Engineer: The target is a DUF2808 domain-containing protein from Microcystis: MKVINLILASSILILTNMLSSPAIAQTKLFKMTCVKSGRVFFEESNVSISRKLFKSIMYMIYDTATITCDLTSSGQRFSQLDLAFGISDGERCRLSQFVSLYLDGKNVGNFELNSGILKTTRLNIAGKRSFFLEFQGANCSASGAVHFVNATLR

The starting minibinder is: SERARKYREAVRRVAEPAAERNAREGRRPEDADPADVVRYRAPDTGEVVRVVLTDEDFAELRALIRRYFQ

Structure prediction before any mutation:
Amino acid sequence: MKVINLILASSILILTNMLSSPAIAQTKLFKMTCVKSGRVFFEESNVSISRKLFKSIMYMIYDTATITCDLTSSGQRFSQLDLAFGISDGERCRLSQFVSLYLDGKNVGNFELNSGILKTTRLNIAGKRSFFLEFQGANCSASGAVHFVNATLR
Amino acid sequence: SERARKYREAVRRVAEPAAERNAREGRRPEDADPADVVRYRAPDTGEVVRVVLTDEDFAELRALIRRYFQ
Repeated sequence: MKVINLILASSILILTNMLSSPAIAQTKLFKMTCVKSGRVFFEESNVSISRKLFKSIMYMIYDTATITCDLTSSGQRFSQLDLAFGISDGERCRLSQFVSLYLDGKNVGNFELNSGILKTTRLNIAGKRSFFLEFQGANCSASGAVHFVNATLR
Repeated sequence: SERARKYREAVRRVAEPAAERNAREGRRPEDADPADVVRYRAPDTGEVVRVVLTDEDFAELRALIRRYFQ
């Protein structure tokens, strides 16, 4: 009876562990504690980039704008940040715009953006605390916005 | 950041002569296609100035930006 109960308990624990896949924690970057500067807007909209429809979750516009996020503010640890961002197909600004990415003050990516261009990047953020993004708009009167369509921590 | 500073410097180097040309030629930003108008911060006043660029101005500006960011 005692041995049967141990076997059943072990089987339940094994089944529970086998049915419990390790969850890959996912959350949105902009749900972290973030500080922004310049024209940064968390407004959802549909945008066409490279002739594909995306949902924009944040955009930065006109001139220099920044966002700094604490990657540890949720209490979860993440190893990866997936970003996708670009310029609408309808953008009339005739100049390139730029995004620069930093982890703990070190430059980890630089992207030139033009009308209809989507950029994607995957950053190794294991052990990193601070994510900083700088947008340099072209100061075009016709508007110059970069749209973020994915910003996922894993 | 250094990239943002260099971008602003490139814009200034093209926009300052263009602003003078706009004044000489009577070209006003409000009369131009918004796609041809850029803004720059005048270094002596800190004011944001709107300037109409020509196709040649845009070509020069793109060339400067490419050099700075290559």

Analyst: All structures and changes in binding here are computed, not measured.

Engineer: In a binder loop, A35 rests against target R92 and D36 forms a salt bridge with target R94. Does A35I with D36Q retain, exceed or fall short of the starting binding?

Analyst: It falls short in the prediction, so the start remains the running best. I35 touches both arginines, but Q36 offers R94 only a hydrogen bond. The lost charge pairing may outweigh the added packing.

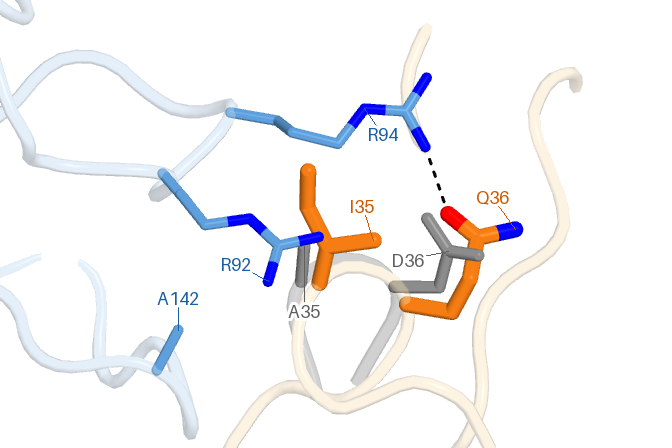
A35I and D36Q beside target R92, R94 and A142, with old side chains gray, new ones orange and target residues blue. Only one of the repeated predictions is pictured each time, with dashes for its possible hydrogen bonds; the text counts only contacts that most of the models share.

Engineer: Binder V37, in strand 1, pairs backbones with target S141, and L61, in helix 2, contacts target L95. How is binding affected by V37T with L61A?

Analyst: Positively, as modelled, making this the running best. T37 keeps the pairing and adds a hydrogen bond to S141, while A61 hardly reaches L95. Either mutation could be responsible.

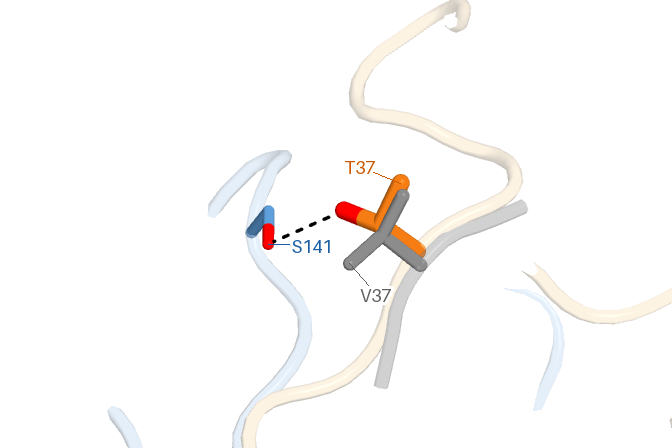
V37T beside target S141.

Engineer: Binder Y7, in helix 1, hydrogen-bonds to the target's S96 backbone and lies against its F98, Q136, G137 and A138. V48, in binder strand 2, has no steady contact. Does Y7M with V48L gain or lose affinity?

Analyst: It gains a great deal of predicted affinity and becomes the running best. M7 keeps the packing without the hydrogen bond, and L48 grazes target N139. Binder R3, A4 and V38 gain contacts with target Q136, T64 and C140, respectively. Flexible methionine may let the binder settle closer, though its effect isn't isolated.

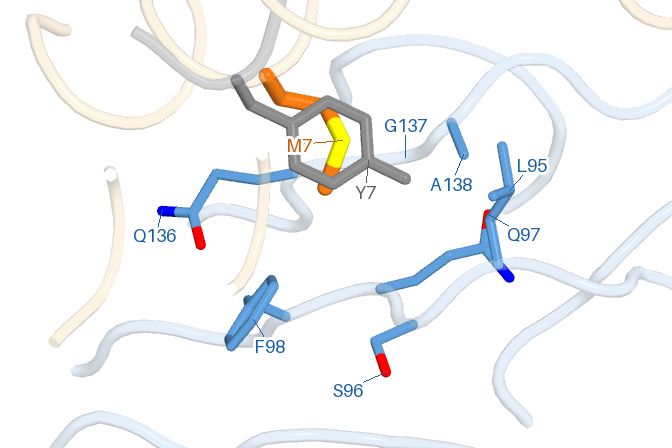
Y7M among target S96, F98, Q136, G137 and A138.

Engineer: Binder M7 now covers that patch, and T37 bonds to target S141. Is complex formation favoured or disfavoured by M7L with T37Q?

Analyst: Neither; the prediction is about level, so the running best stays. L7 loses target F98 but holds the remaining patch, and Q37 keeps only the backbone pairing. The threonine hydroxyl seems dispensable.

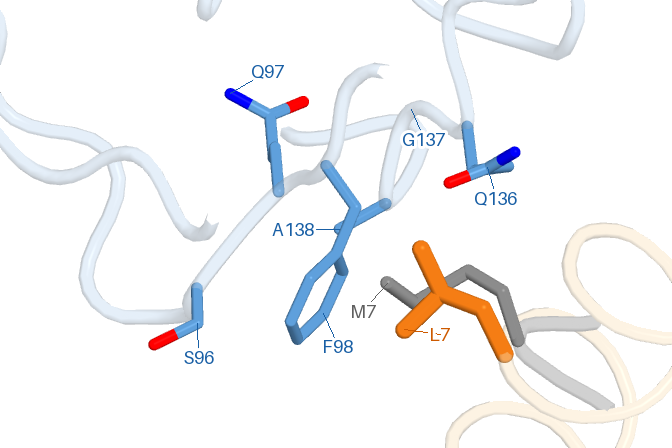
M7L near target F98, Q136, G137 and A138.

Engineer: Binder A35 touches target R92, and F58, in helix 2, lies against target R94 and L95. I only have budget for improvements. Does A35E with F58E qualify?

Analyst: It doesn't; predicted binding drops sharply. E35 still touches R92 and E58 forms a salt bridge with R94, but binder D33 loses its bridge to R92. A new charge pair apparently can't replace the aromatic packing, though E35 may also hurt.

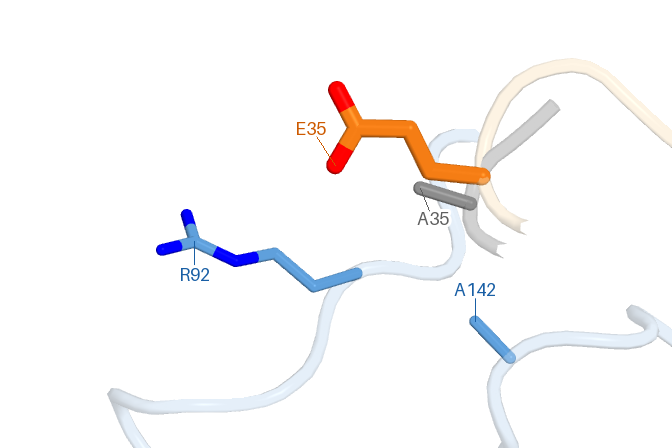
A35E beside target R92 and A142.

Engineer: Binder R3, in helix 1, hydrogen-bonds to target S100 and touches its N110 and Q136, while binder F58 covers target R94 and L95. Is binding enhanced by R3S with F58S?

Analyst: No, it's predicted to be greatly diminished. S3 keeps only Q136, and S58 scarcely reaches either partner. Serine is probably too short at one or both sites.

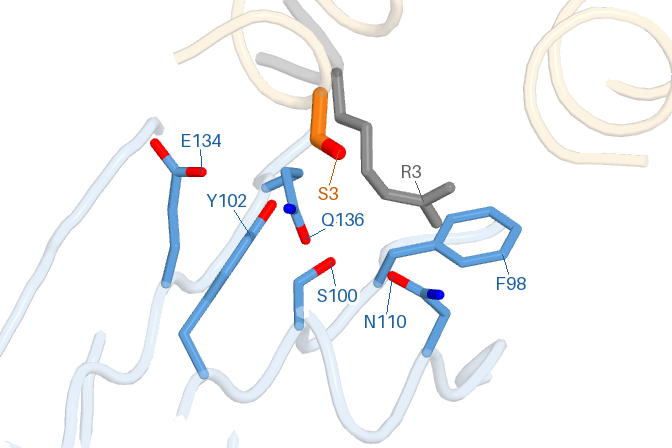
R3S near target S100, N110 and Q136.

Engineer: Binder A4, in helix 1, sits against target T64, and binder A35 against target R92. Does A4E with A35L retain, exceed or fall short of the running best?

Analyst: It falls far short in the prediction. L35 adds contact with target A142. E4 still touches T64 but lies near target E134, and binder R3 loses target S100 and N110. Repulsion between the glutamates may shift the helix.

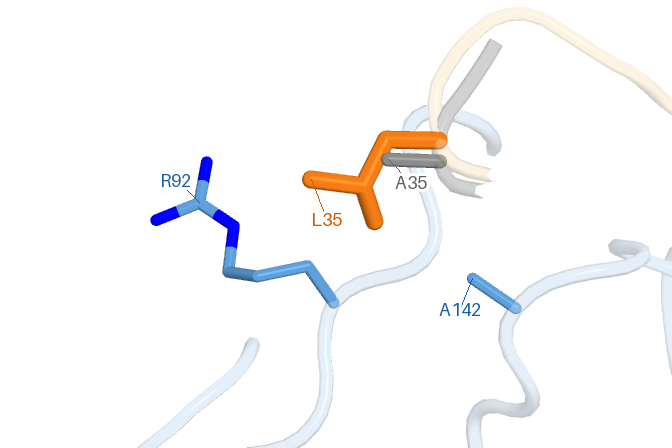
A35L beside target R92 and A142.

Engineer: Binder L48 grazes target N139, and I65, in helix 2, contacts target L95 and F98. How do L48F and I65V affect binding?

Analyst: Very negatively, as modelled. F48 only brushes target D63 and N139, V65 loses L95, and several helix 1 contacts disappear. The shorter valine may loosen the hydrophobic packing, or the bulky phenylalanine may alter the binder's seating.

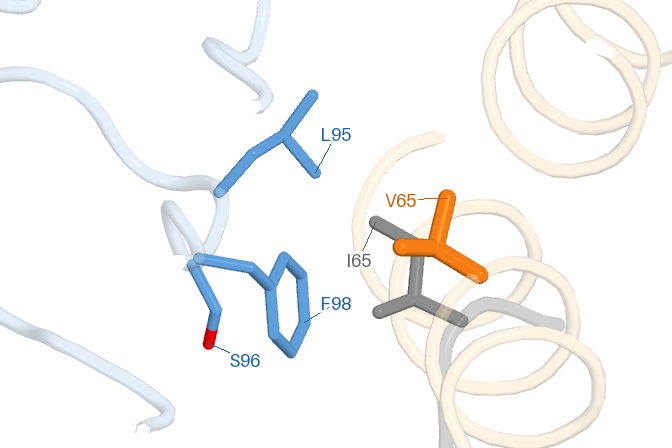
I65V near target L95, S96 and F98.

Engineer: Binder R3 reaches target S100, N110 and Q136, and binder M7 covers the patch around target F98. Does R3N with M7Y gain or lose affinity?

Analyst: It loses predicted affinity. N3 trades arginine's contacts for a hydrogen bond to target E134, and Y7 regains the target's S96 backbone. These bonds apparently don't repay what is lost, including binder V38's contact with target C140.

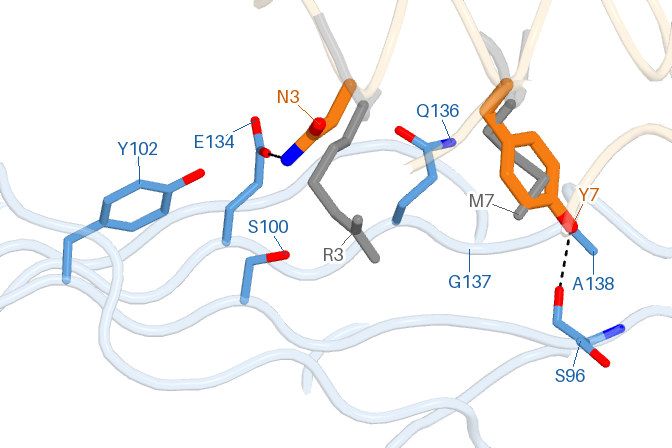
M7Y and R3N near target S96, S100, E134 and Q136.

Engineer: Binder R8, in helix 1, hydrogen-bonds to target T64. R39, in binder strand 1, pairs backbones with target N139 and lies along its Y62, N139 and S141. Do R8L and R39Y favour or disfavour the complex?

Analyst: They strongly disfavour it in the prediction. L8 touches target Q136 instead of T64, and Y39 keeps the pairing but loses Y62. Either arginine's reach could matter.

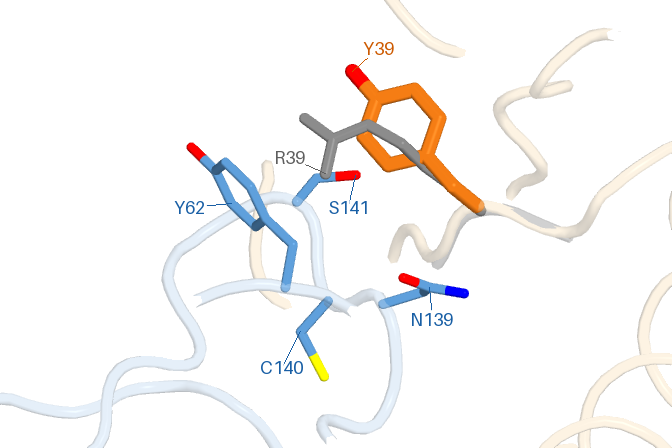
R39Y beside target Y62, N139, C140 and S141.

Engineer: Binder R3 bonds to target S100, while R50, in strand 2, only skims target S141. Does R3Y with R50T earn a place in my budget?

Analyst: It doesn't; computed binding falls steeply. Y3 retains only target N110, and T50 remains marginal. Losing R3's contacts is the likelier cause, though this design can't separate the two.

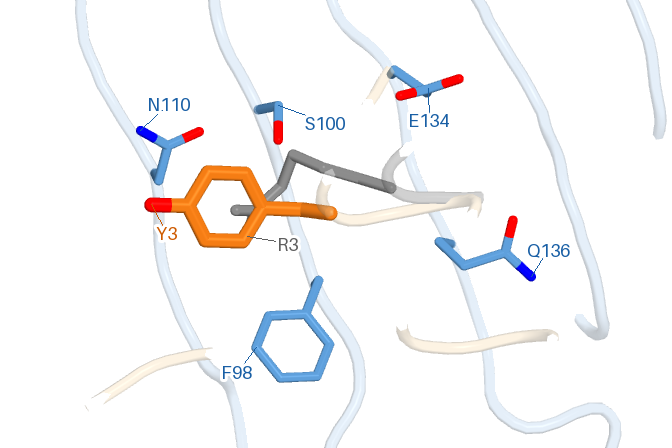
R3Y near target S100, N110 and Q136.

Engineer: Binder D33, in the loop, and D55, in helix 2, form salt bridges with target R92 and R94, respectively. Is binding enhanced by D33Q with D55W?

Analyst: No, modelled binding is much diminished. Neither replacement makes a steady contact, suggesting that these arginines need acidic partners.

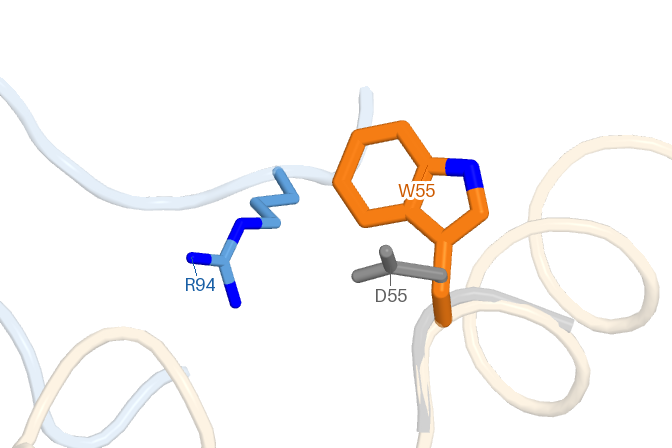
D55W beside target R94.

Engineer: Binder T37 bonds to target S141 through backbone and side chain, and binder L48 brushes target N139. Does T37A with L48M match, beat or trail the running best?

Analyst: It roughly matches it in the prediction, and isn't carried forward. A37 preserves the backbone pairing, and M48 just skims target D63 and N139. The backbone appears to be what counts at position 37.

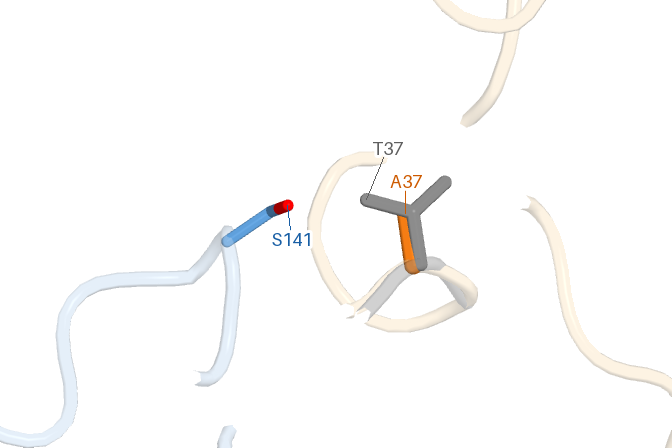
T37A beside target S141.

Engineer: Binder V38, in strand 1, rests on target C140, and binder R50 grazes target S141. How is binding affected by V38P with R50Y?

Analyst: Very negatively, by prediction. No reliable bound arrangement emerges, so contacts can't explain it. Proline lacks a backbone NH and may distort the strand that pairs with the target.

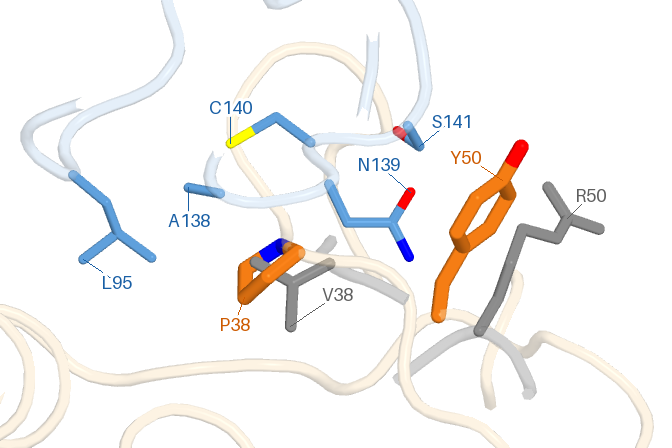
V38P and R50Y with target L95, N139, C140 and S141.

Engineer: Binder D36 forms a salt bridge with target R94, and binder A61 hardly reaches target L95. Does D36V with A61L gain or lose affinity?

Analyst: It loses a lot of predicted affinity. L61 restores contact with L95, but V36 gives up the bridge. Both designs that remove D36 suffer, which points to its charge, though leucine's return may also cost something.

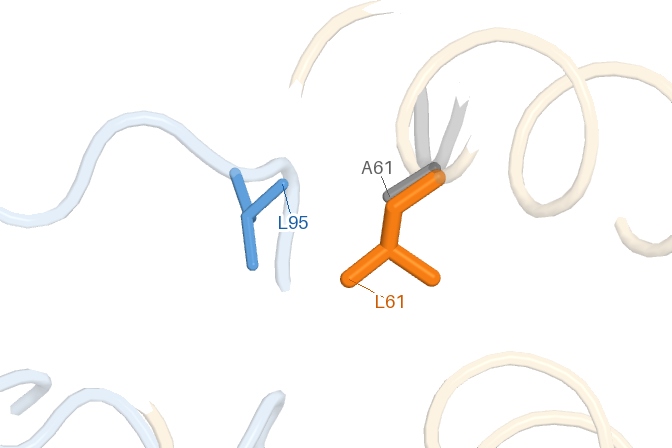
A61L beside target L95.

Engineer: Binder R50 skims target S141. R62, in binder helix 2, hydrogen-bonds to target R94's backbone while sitting near its positive charge. Is complex formation favoured or disfavoured by R50K with R62E?

Analyst: Neither; predicted binding is about the same, and the running best stays. K50 remains peripheral. E62 bonds to target S96 but approaches the negative target E112, while binder R66 engages both. The gains and losses plausibly cancel.

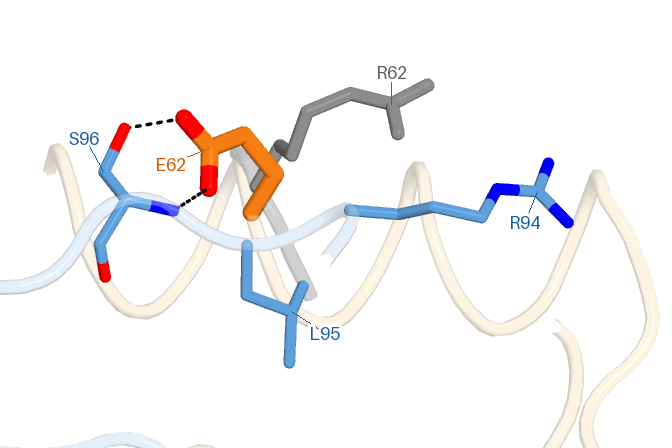
R62E near target R94, L95 and S96.

Engineer: Which design is best overall?

Analyst: The one carrying Y7M, V37T, V48L and L61A, predicted to bind far better than the start, with a confidently modelled interface: SERARKMREAVRRVAEPAAERNAREGRRPEDADPADTVRYRAPDTGELVRVVLTDEDFAEARALIRRYFQ

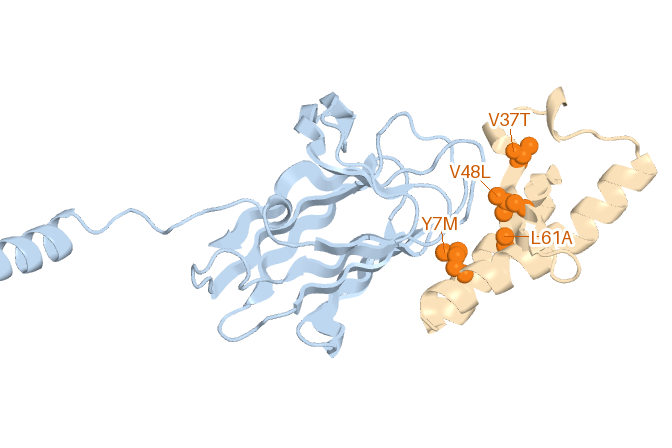
The final complex, with the target pale blue, the binder pale orange and side chains that differ from the start as orange spheres.

Engineer: What does this target want from a binder?

Analyst: The mutations come in pairs, so individual roles are inferred. The predictions favour a binder strand whose positions 37 and 39 pair backbones with target S141 and N139, and acidic residues at binder 33, 36 and 55 facing target R92 and R94. Around target L95 and F98, they favour hydrophobic bulk from binder F58 and I65, with methionine or leucine at 7 on the neighbouring patch. They also favour long arginines at binder 3, 8 and 39, and small alanines at 4, 35 and perhaps 61.

Binder positions 37 and 62 appear to tolerate different side chains. The predictions argue against removing the salt bridges, shrinking the hydrophobic contacts, placing an acid near target E134, or putting proline in the pairing strand.